# Minibinder design against an Alphaproteobacteria serine/threonine protein kinase

Target sequence: MASGWKWRDMRDEADERCPGCGGFFPATAGPTHSYMLSTPGCWAAYGRLLTREYENPALFGAVHRLTVDAHALQHPGDPSDRRAVQSVWVHYAALRLAFARRRPLAGITPIMQKLAKGHFASLPDIPIGFAITHADVLAAPVASHVPMVREWARCAYDAWAALGEPTDILLDRLGA

Starting 70-residue binder: MDEDEEIEILQNDEEYKKFLEFEGGDDDLKALKDEYKQKKDKNSEKEFKKVKKKALKLDLKEYKKYLKEQ

Here is the predicted structure of the unmutated complex.
Amino acid sequence: MASGWKWRDMRDEADERCPGCGGFFPATAGPTHSYMLSTPGCWAAYGRLLTREYENPALFGAVHRLTVDAHALQHPGDPSDRRAVQSVWVHYAALRLAFARRRPLAGITPIMQKLAKGHFASLPDIPIGFAITHADVLAAPVASHVPMVREWARCAYDAWAALGEPTDILLDRLGA
Amino acid sequence: MDEDEEIEILQNDEEYKKFLEFEGGDDDLKALKDEYKQKKDKNSEKEFKKVKKKALKLDLKEYKKYLKEQ
Repeated sequence: MASGWKWRDMRDEADERCPGCGGFFPATAGPTHSYMLSTPGCWAAYGRLLTREYENPALFGAVHRLTVDAHALQHPGDPSDRRAVQSVWVHYAALRLAFARRRPLAGITPIMQKLAKGHFASLPDIPIGFAITHADVLAAPVASHVPMVREWARCAYDAWAALGEPTDILLDRLGA
Repeated sequence: MDEDEEIEILQNDEEYKKFLEFEGGDDDLKALKDEYKQKKDKNSEKEFKKVKKKALKLDLKEYKKYLKEQ
């Protein structure tokens, strides 16, 4: 184990693993979301990503729907908290509409609002850790932001594949 | 009516608040505010107010698209 420990010193000691997405972010004190589980460093990194999108209307218009959904799906919270369970189901349904049903991103939100009024079953377990997180999107140049968010959202969506058929049932009941 | 006045009126509108709930909305503003608080930069409050103003204008544009598609 001797040589493996050296490469961790600079980053691992300053960084903390997010219990939601499994990414590593600076260990810091600060606020987090009330039901999406993260470290404060991870939450602050999401804030930096949002700043990029709000400062660049073309980025916001192209992918903000996906940005919100991808982040929520990688930060499931306490499975006994109704808000955390609802968040995963509703944001997964948004990506189901976008990716599987090929709906334009505009118009997805009204369907999410109708779904949110319903009751949701418990969530399946998924592994912590994803191939792409918002850390990777932040590290990418602005020119790559749009395709990176699409890949990030696909990564988040694929991790919840067990929700696919139940979500289709819910969407079909709404005529979506 | 200008955009700033329209935004101010909508902040208390229940249909607008419901629209924002799943567009990120209040969660986005929280993430932005929390990020700028952590910076401890003397310009942090000014930068947050600038980004918040942009966020409110973009949210209004998305809401108008949503209303058109109703």

All structures and binding effects described here, however plausible, were computed rather than measured.

## F22E/A31F

Once F22E/A31F was introduced, the predicted interaction weakened sharply. In the starting design, F22 in binder helix 2 lay against target V90, M112, Q113 and A116, with a backbone hydrogen bond to R65, while A31 in helix 3 touched target W43. The candidate could not be placed reliably on the target. Either charge on a largely hydrophobic patch or crowding beside W43 might have been responsible. The starting sequence remained the working design.

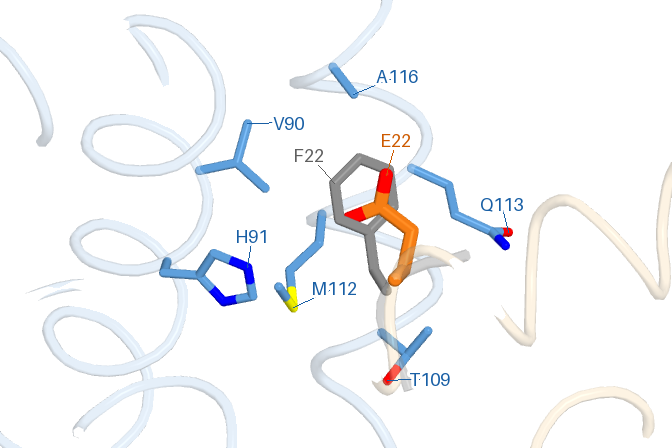
F22E near target V90, M112, Q113 and A116, with the old side chain gray, the new one orange and target residues blue. Throughout, dashed lines are the polar contacts of just the one model drawn; the discussion ignores those that don't recur across predictions.

## D28Q/Y36E

After D28Q/Y36E, predicted affinity fell below that of the working design. In binder helix 3, D28 had touched target L50 and Y54 and hydrogen-bonded to Y54 and H64. The longer, neutral glutamine kept the H64 bond but lost the one to Y54. Binder Y36 had only grazed target T51 and E55, and glutamate there made no lasting contact. Either mutation could have contributed, and both were dropped.

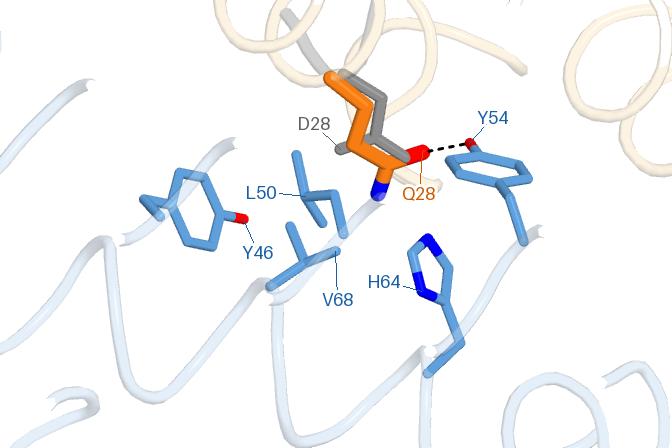
D28Q among target Y46, L50, Y54, H64 and V68.

## F22E

For this binder, F22E alone was predicted to hinder binding severely. The ring's contacts with target V90, M112, Q113 and A116 again gave way to a complex with no dependable arrangement. Burying a carboxylate against nonpolar side chains costs hydration with little in return, which probably explained the loss. F22E was thus enough to cause a drop like the earlier pair's, leaving the effect of A31F unknown. F22 was retained.

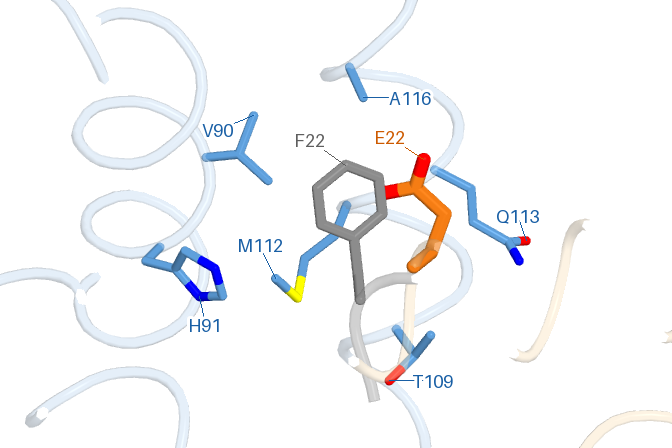
F22E beside target V90, H91, T109, M112, Q113 and A116.

## K18Y/E69Q

By the model's reckoning, the K18Y/E69Q candidate bound about as well as the working design. K18 in binder helix 2 had hydrogen-bonded to target Q113 through backbone. Tyrosine bonded to the backbone of Q113 and also rested against that residue. Near the binder's C-terminus, position 69 just brushed target A106 and G107 as either glutamate or glutamine. The pair offered no evident advantage and was not kept.

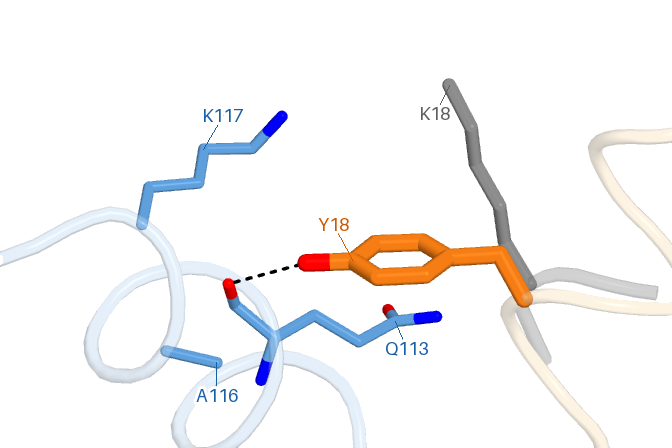
K18Y next to target Q113, A116 and K117.

## E35V

Once E35V was introduced, the modelled interaction weakened. Valine at this position in binder helix 3 met the same target residues as glutamate, A44, G47 and R48, so the contacts alone did not explain the result. One possibility was that a negative charge near R48 had been useful even without a salt bridge. The working design kept E35.

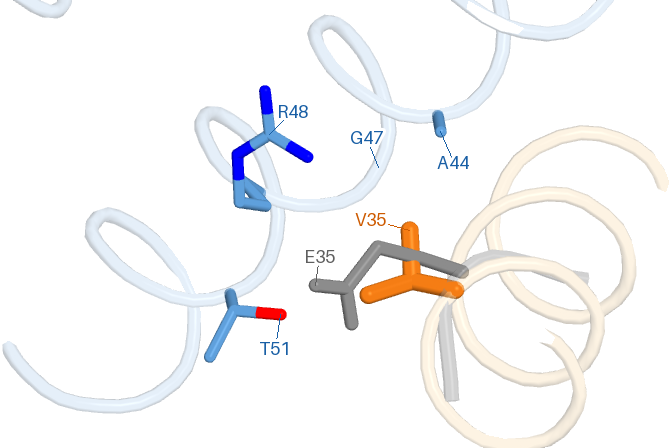
E35V facing target A44, G47, R48 and T51.

## K18F

After K18F, the binder showed a loss in predicted affinity. Phenylalanine preserved the backbone hydrogen bond to target Q113 and added packing against Q113 and K117. Elsewhere, binder E21 gained a salt bridge to target R83, while binder K30 lost its hydrogen bond to the backbone of target T32. The new contacts evidently did not amount to an improvement, though the cause was unclear given that tyrosine had been tolerated alongside E69Q. K18 stayed.

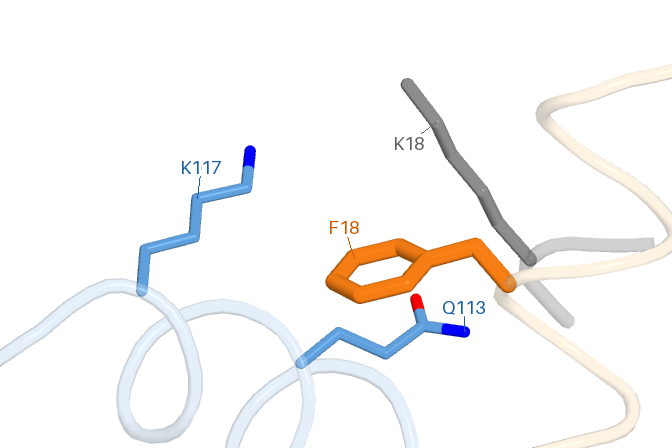
K18F beside target Q113 and K117.

## F22T

For this binder, F22T hindered predicted binding. Threonine kept the backbone hydrogen bond to target R65 and touched T109, M112 and Q113, but no longer reached V90 or A116. The loss was milder than with glutamate. Together, these candidates suggested that the patch needed a large nonpolar side chain, with a small neutral one underfilling it and an acidic one disrupting it. The mutation was discarded.

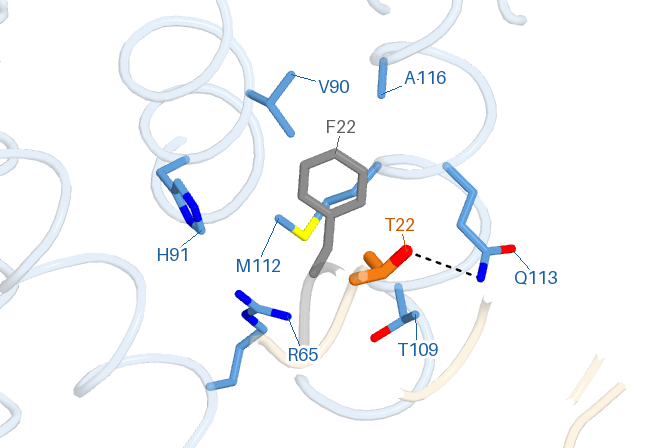
F22T near target R65, V90, T109, M112, Q113 and A116.

## K18R/D27H

By the model's reckoning, K18R/D27H made a weaker binder than the working design. Arginine preserved the positive charge at binder position 18 and the backbone hydrogen bond to target Q113. At the start of binder helix 3, histidine touched and hydrogen-bonded to target H33, just as D27 had. These unchanged contacts left the decline unexplained, and neither mutation was carried forward.

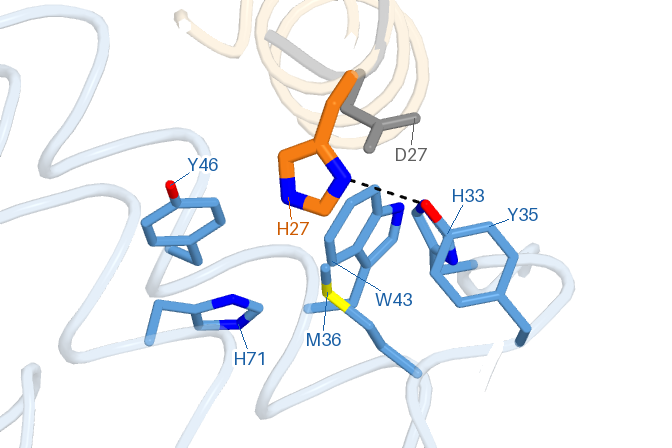
D27H near target H33, Y35, M36 and W43.

## E23Y/D27L

Once E23Y/D27L was introduced, the predicted interaction grew weaker. E23 in binder helix 2 had made a salt bridge to target R65, a hydrogen bond to T109 and a backbone hydrogen bond to H64. Tyrosine replaced these with packing against F60, H64 and T109. Leucine at binder position 27 touched target H33, M36 and W43 but could not hydrogen-bond to H33.

Binder K30 also lost its bond to target T32, and binder E35 its contact with target A44. Nonpolar contact seemed a poor exchange for the polar bonds, although the two mutations could not be judged separately. Both were dropped.

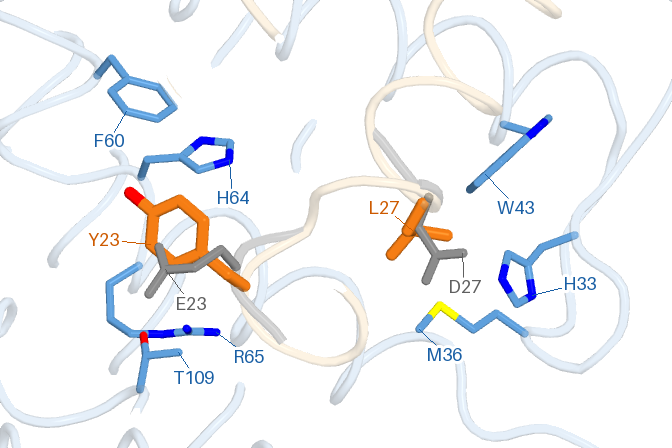
E23Y/D27L with target H33, M36, W43, F60, H64, R65 and T109.

## E35D

After E35D, predicted affinity was about level with that of the working design. Aspartate maintained the contacts with target A44, G47 and R48 and formed a salt bridge to R48. Since valine had fared worse, retaining an acid here appeared to matter more than its length or the presence of a direct salt bridge. With no clear gain, E35 was left in place.

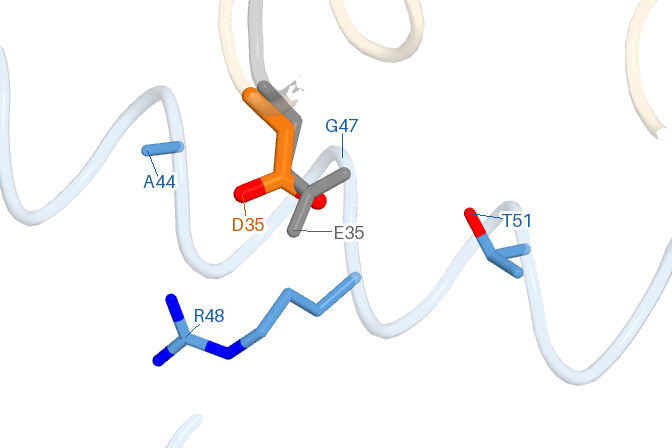
E35D opposite target A44, G47, R48 and T51.

## K54F

For this binder, K54F was predicted to impair binding. K54 in binder helix 4 had rested against target E55. Phenylalanine extended that contact to target Y54 and P57, and binder A31 picked up target Y46. The broader packing may have failed to compensate for removing a positive charge beside the acidic E55. The lysine was retained.

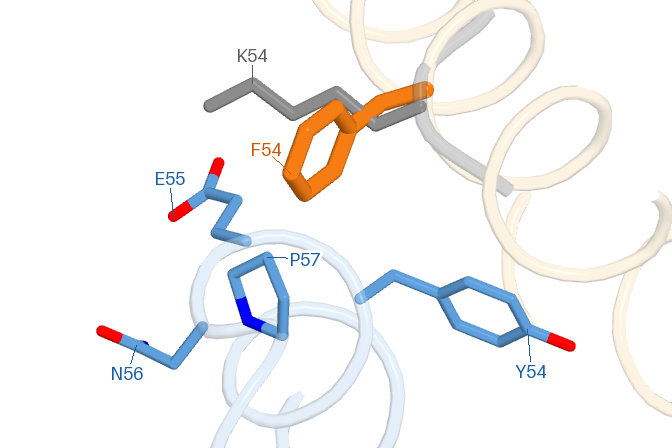
Binder K54F beside target Y54, E55, N56 and P57.

## D59Y

By the model's reckoning, the D59Y candidate was a stronger binder than the working design. D59 in binder helix 4 had scarcely reached target Y54 and F60. Tyrosine lay against Y54, F60 and H64 and hydrogen-bonded to Y54 and H64. Its ring and hydroxyl plausibly suited a site that was aromatic but also offered polar partners.

Nearby contacts shifted. Binder D28 left target Y54 and hydrogen-bonded to Y46 instead, binder A31 gained contact with Y46, and binder V51 with Y54. The bond from binder K30 to target T32 was lost. This candidate became the working design.

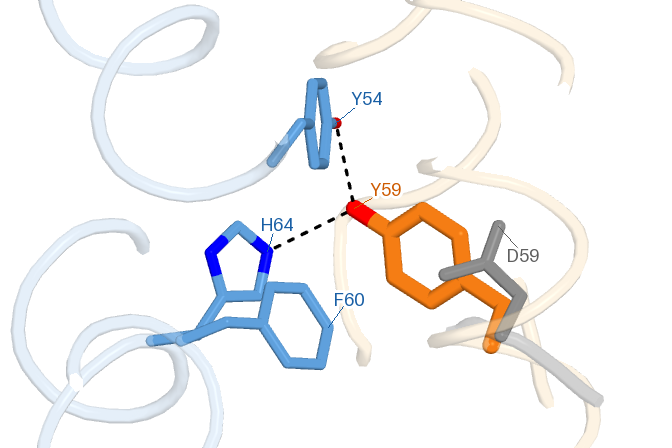
D59Y against target Y54, F60 and H64.

## L58K

Once L58K was introduced into the D59Y design, the modelled interaction weakened. L58 in binder helix 4 had packed against target Y54, P57 and F60, and lysine lost P57. Binder D28 switched from target Y46 back to Y54, binder V51 lost target T51 and Y54, and binder L32 gained target L50. A flexible, charged side chain probably fitted this cluster of rings less well than leucine. L58 was kept.

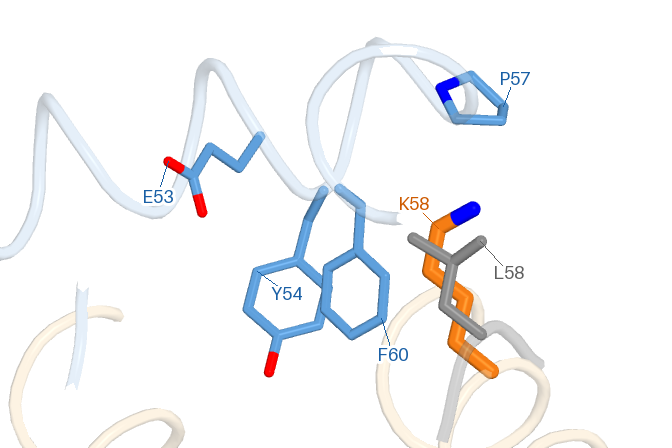
L58K near target E53, Y54, P57 and F60.

## L32F

After L32F, the binder showed roughly the same predicted affinity as the working design. L32 in binder helix 3 had touched target T51 and Y54, whereas phenylalanine touched only Y54. Binder L29 gained contact with Y54, and binder V51 lost T51. The site appeared to accept a larger hydrophobic residue without rewarding it, so leucine stayed.

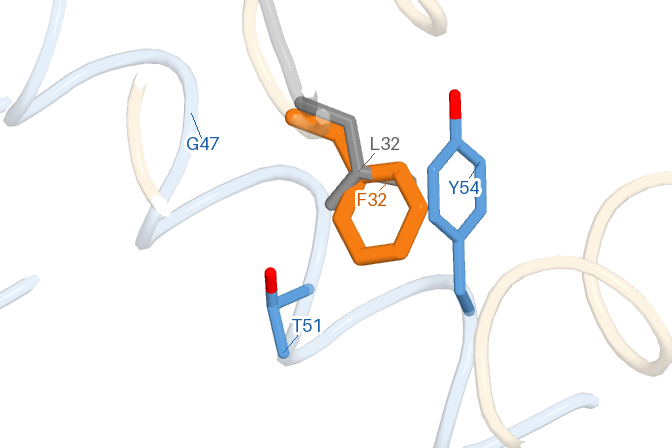
L32F beside target G47, T51 and Y54.

## L58Y/Y59L

For this binder, L58Y/Y59L greatly hindered predicted binding. Tyrosine at binder position 58 met target Y54, P57 and F60, as leucine had. Leucine at 59, however, only skimmed Y54, giving up the hydrogen bonds to Y54 and H64 and the packing on F60 and H64.

Binder D28 returned from target Y46 to Y54, and binder K30 regained its bond to target T32, while binder V51 and E62 lost target Y54 and F60, respectively. Removing Y59 was a likely contributor given the earlier D59Y result, but a cost from L58Y could not be excluded. The swap was rejected.

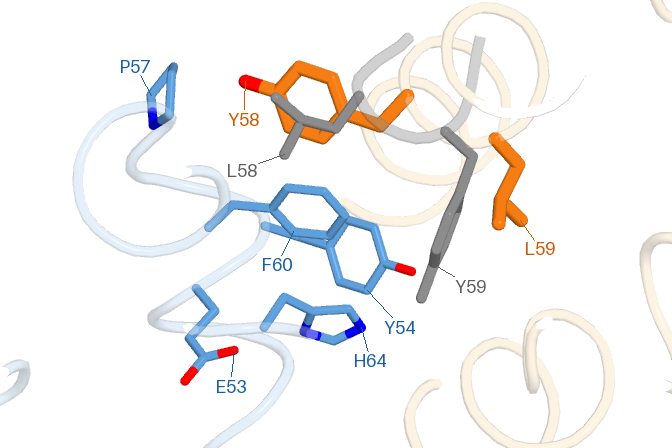
L58Y/Y59L with target E53, Y54, P57, F60 and H64.

## Q38M/K65V

By the model's reckoning, Q38M/K65V bound more strongly than the working design. Q38 in binder helix 3 had made only glancing contact with the target's T28–P31 loop, P40 and A44. Methionine settled against T28, P31 and A44, a surface likely to suit a flexible nonpolar side chain. In binder helix 4, K65 had lacked a persistent partner, and valine just grazed target A106. Binder K30 also recovered its hydrogen bond to target T32.

The contacts pointed toward methionine, but neither mutation was tested alone. Both joined D59Y in the working design.

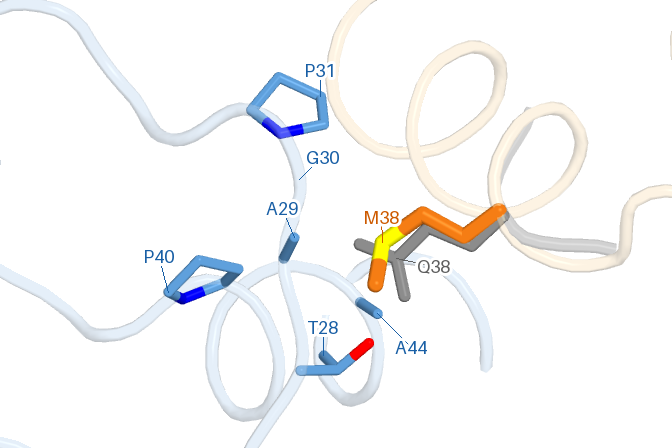
Q38M beside target T28, A29, G30, P31, P40 and A44.

## K30I

Once K30I was introduced, the predicted interaction remained essentially unaltered. K30 in binder helix 3 had hydrogen-bonded to the backbone of target T32 and leaned on W43. Isoleucine lost the bond and made only faint contact with W43, while binder L29 gained target Y54. The T32 bond, which had come and gone across candidates, therefore seemed dispensable. The mutation was not adopted.

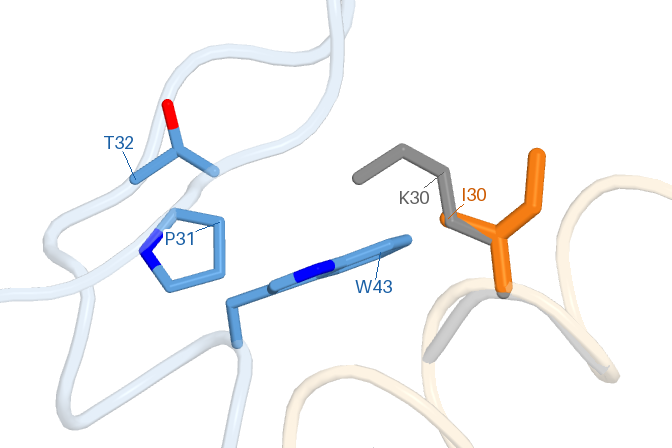
K30I near target P31, T32 and W43.

## The resulting design

The best design carried Q38M/D59Y/K65V. It was predicted to bind far better than the starting sequence, with a confidently modelled interface.

Final sequence: MDEDEEIEILQNDEEYKKFLEFEGGDDDLKALKDEYKMKKDKNSEKEFKKVKKKALKLYLKEYKVYLKEQ

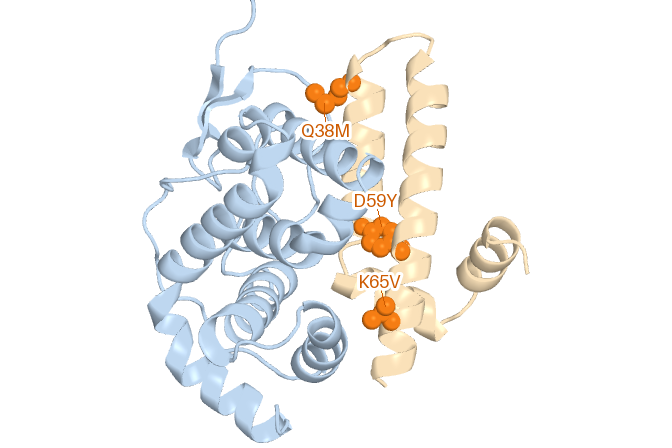
The whole final complex, with the target pale blue, the binder pale orange and side chains that differ from the start as orange spheres.

## What this target wants from a binder

The predictions favored large, well-fitted side chains at two sites. Binder F22 covered target V90, M112, Q113 and A116, where threonine was costly and glutamate much more so. Binder Y59 combined aromatic packing on target Y54, F60 and H64 with hydrogen bonds to Y54 and H64. Beside it, binder position 58 preferred leucine to lysine, and position 32 accepted leucine or phenylalanine. Methionine at binder position 38, against target T28, P31 and A44, was favored in combination with V65.

Around these sites, the predictions favored complementary charge: an acid at binder position 35 near target R48, and lysine at 54 near target E55. Binder E23, D27 and D28 ended with hydrogen bonds to target T109, H33 and Y46/H64, respectively. They seemed worth preserving, though they were only replaced in paired mutations. Binder K30 appeared replaceable.

The changes to avoid were glutamate at binder position 22, lysine at 58, loss of the tyrosine at 59, and bulk added merely to increase contact. Phenylalanine at binder positions 18 and 54 touched more of the target yet lowered predicted affinity.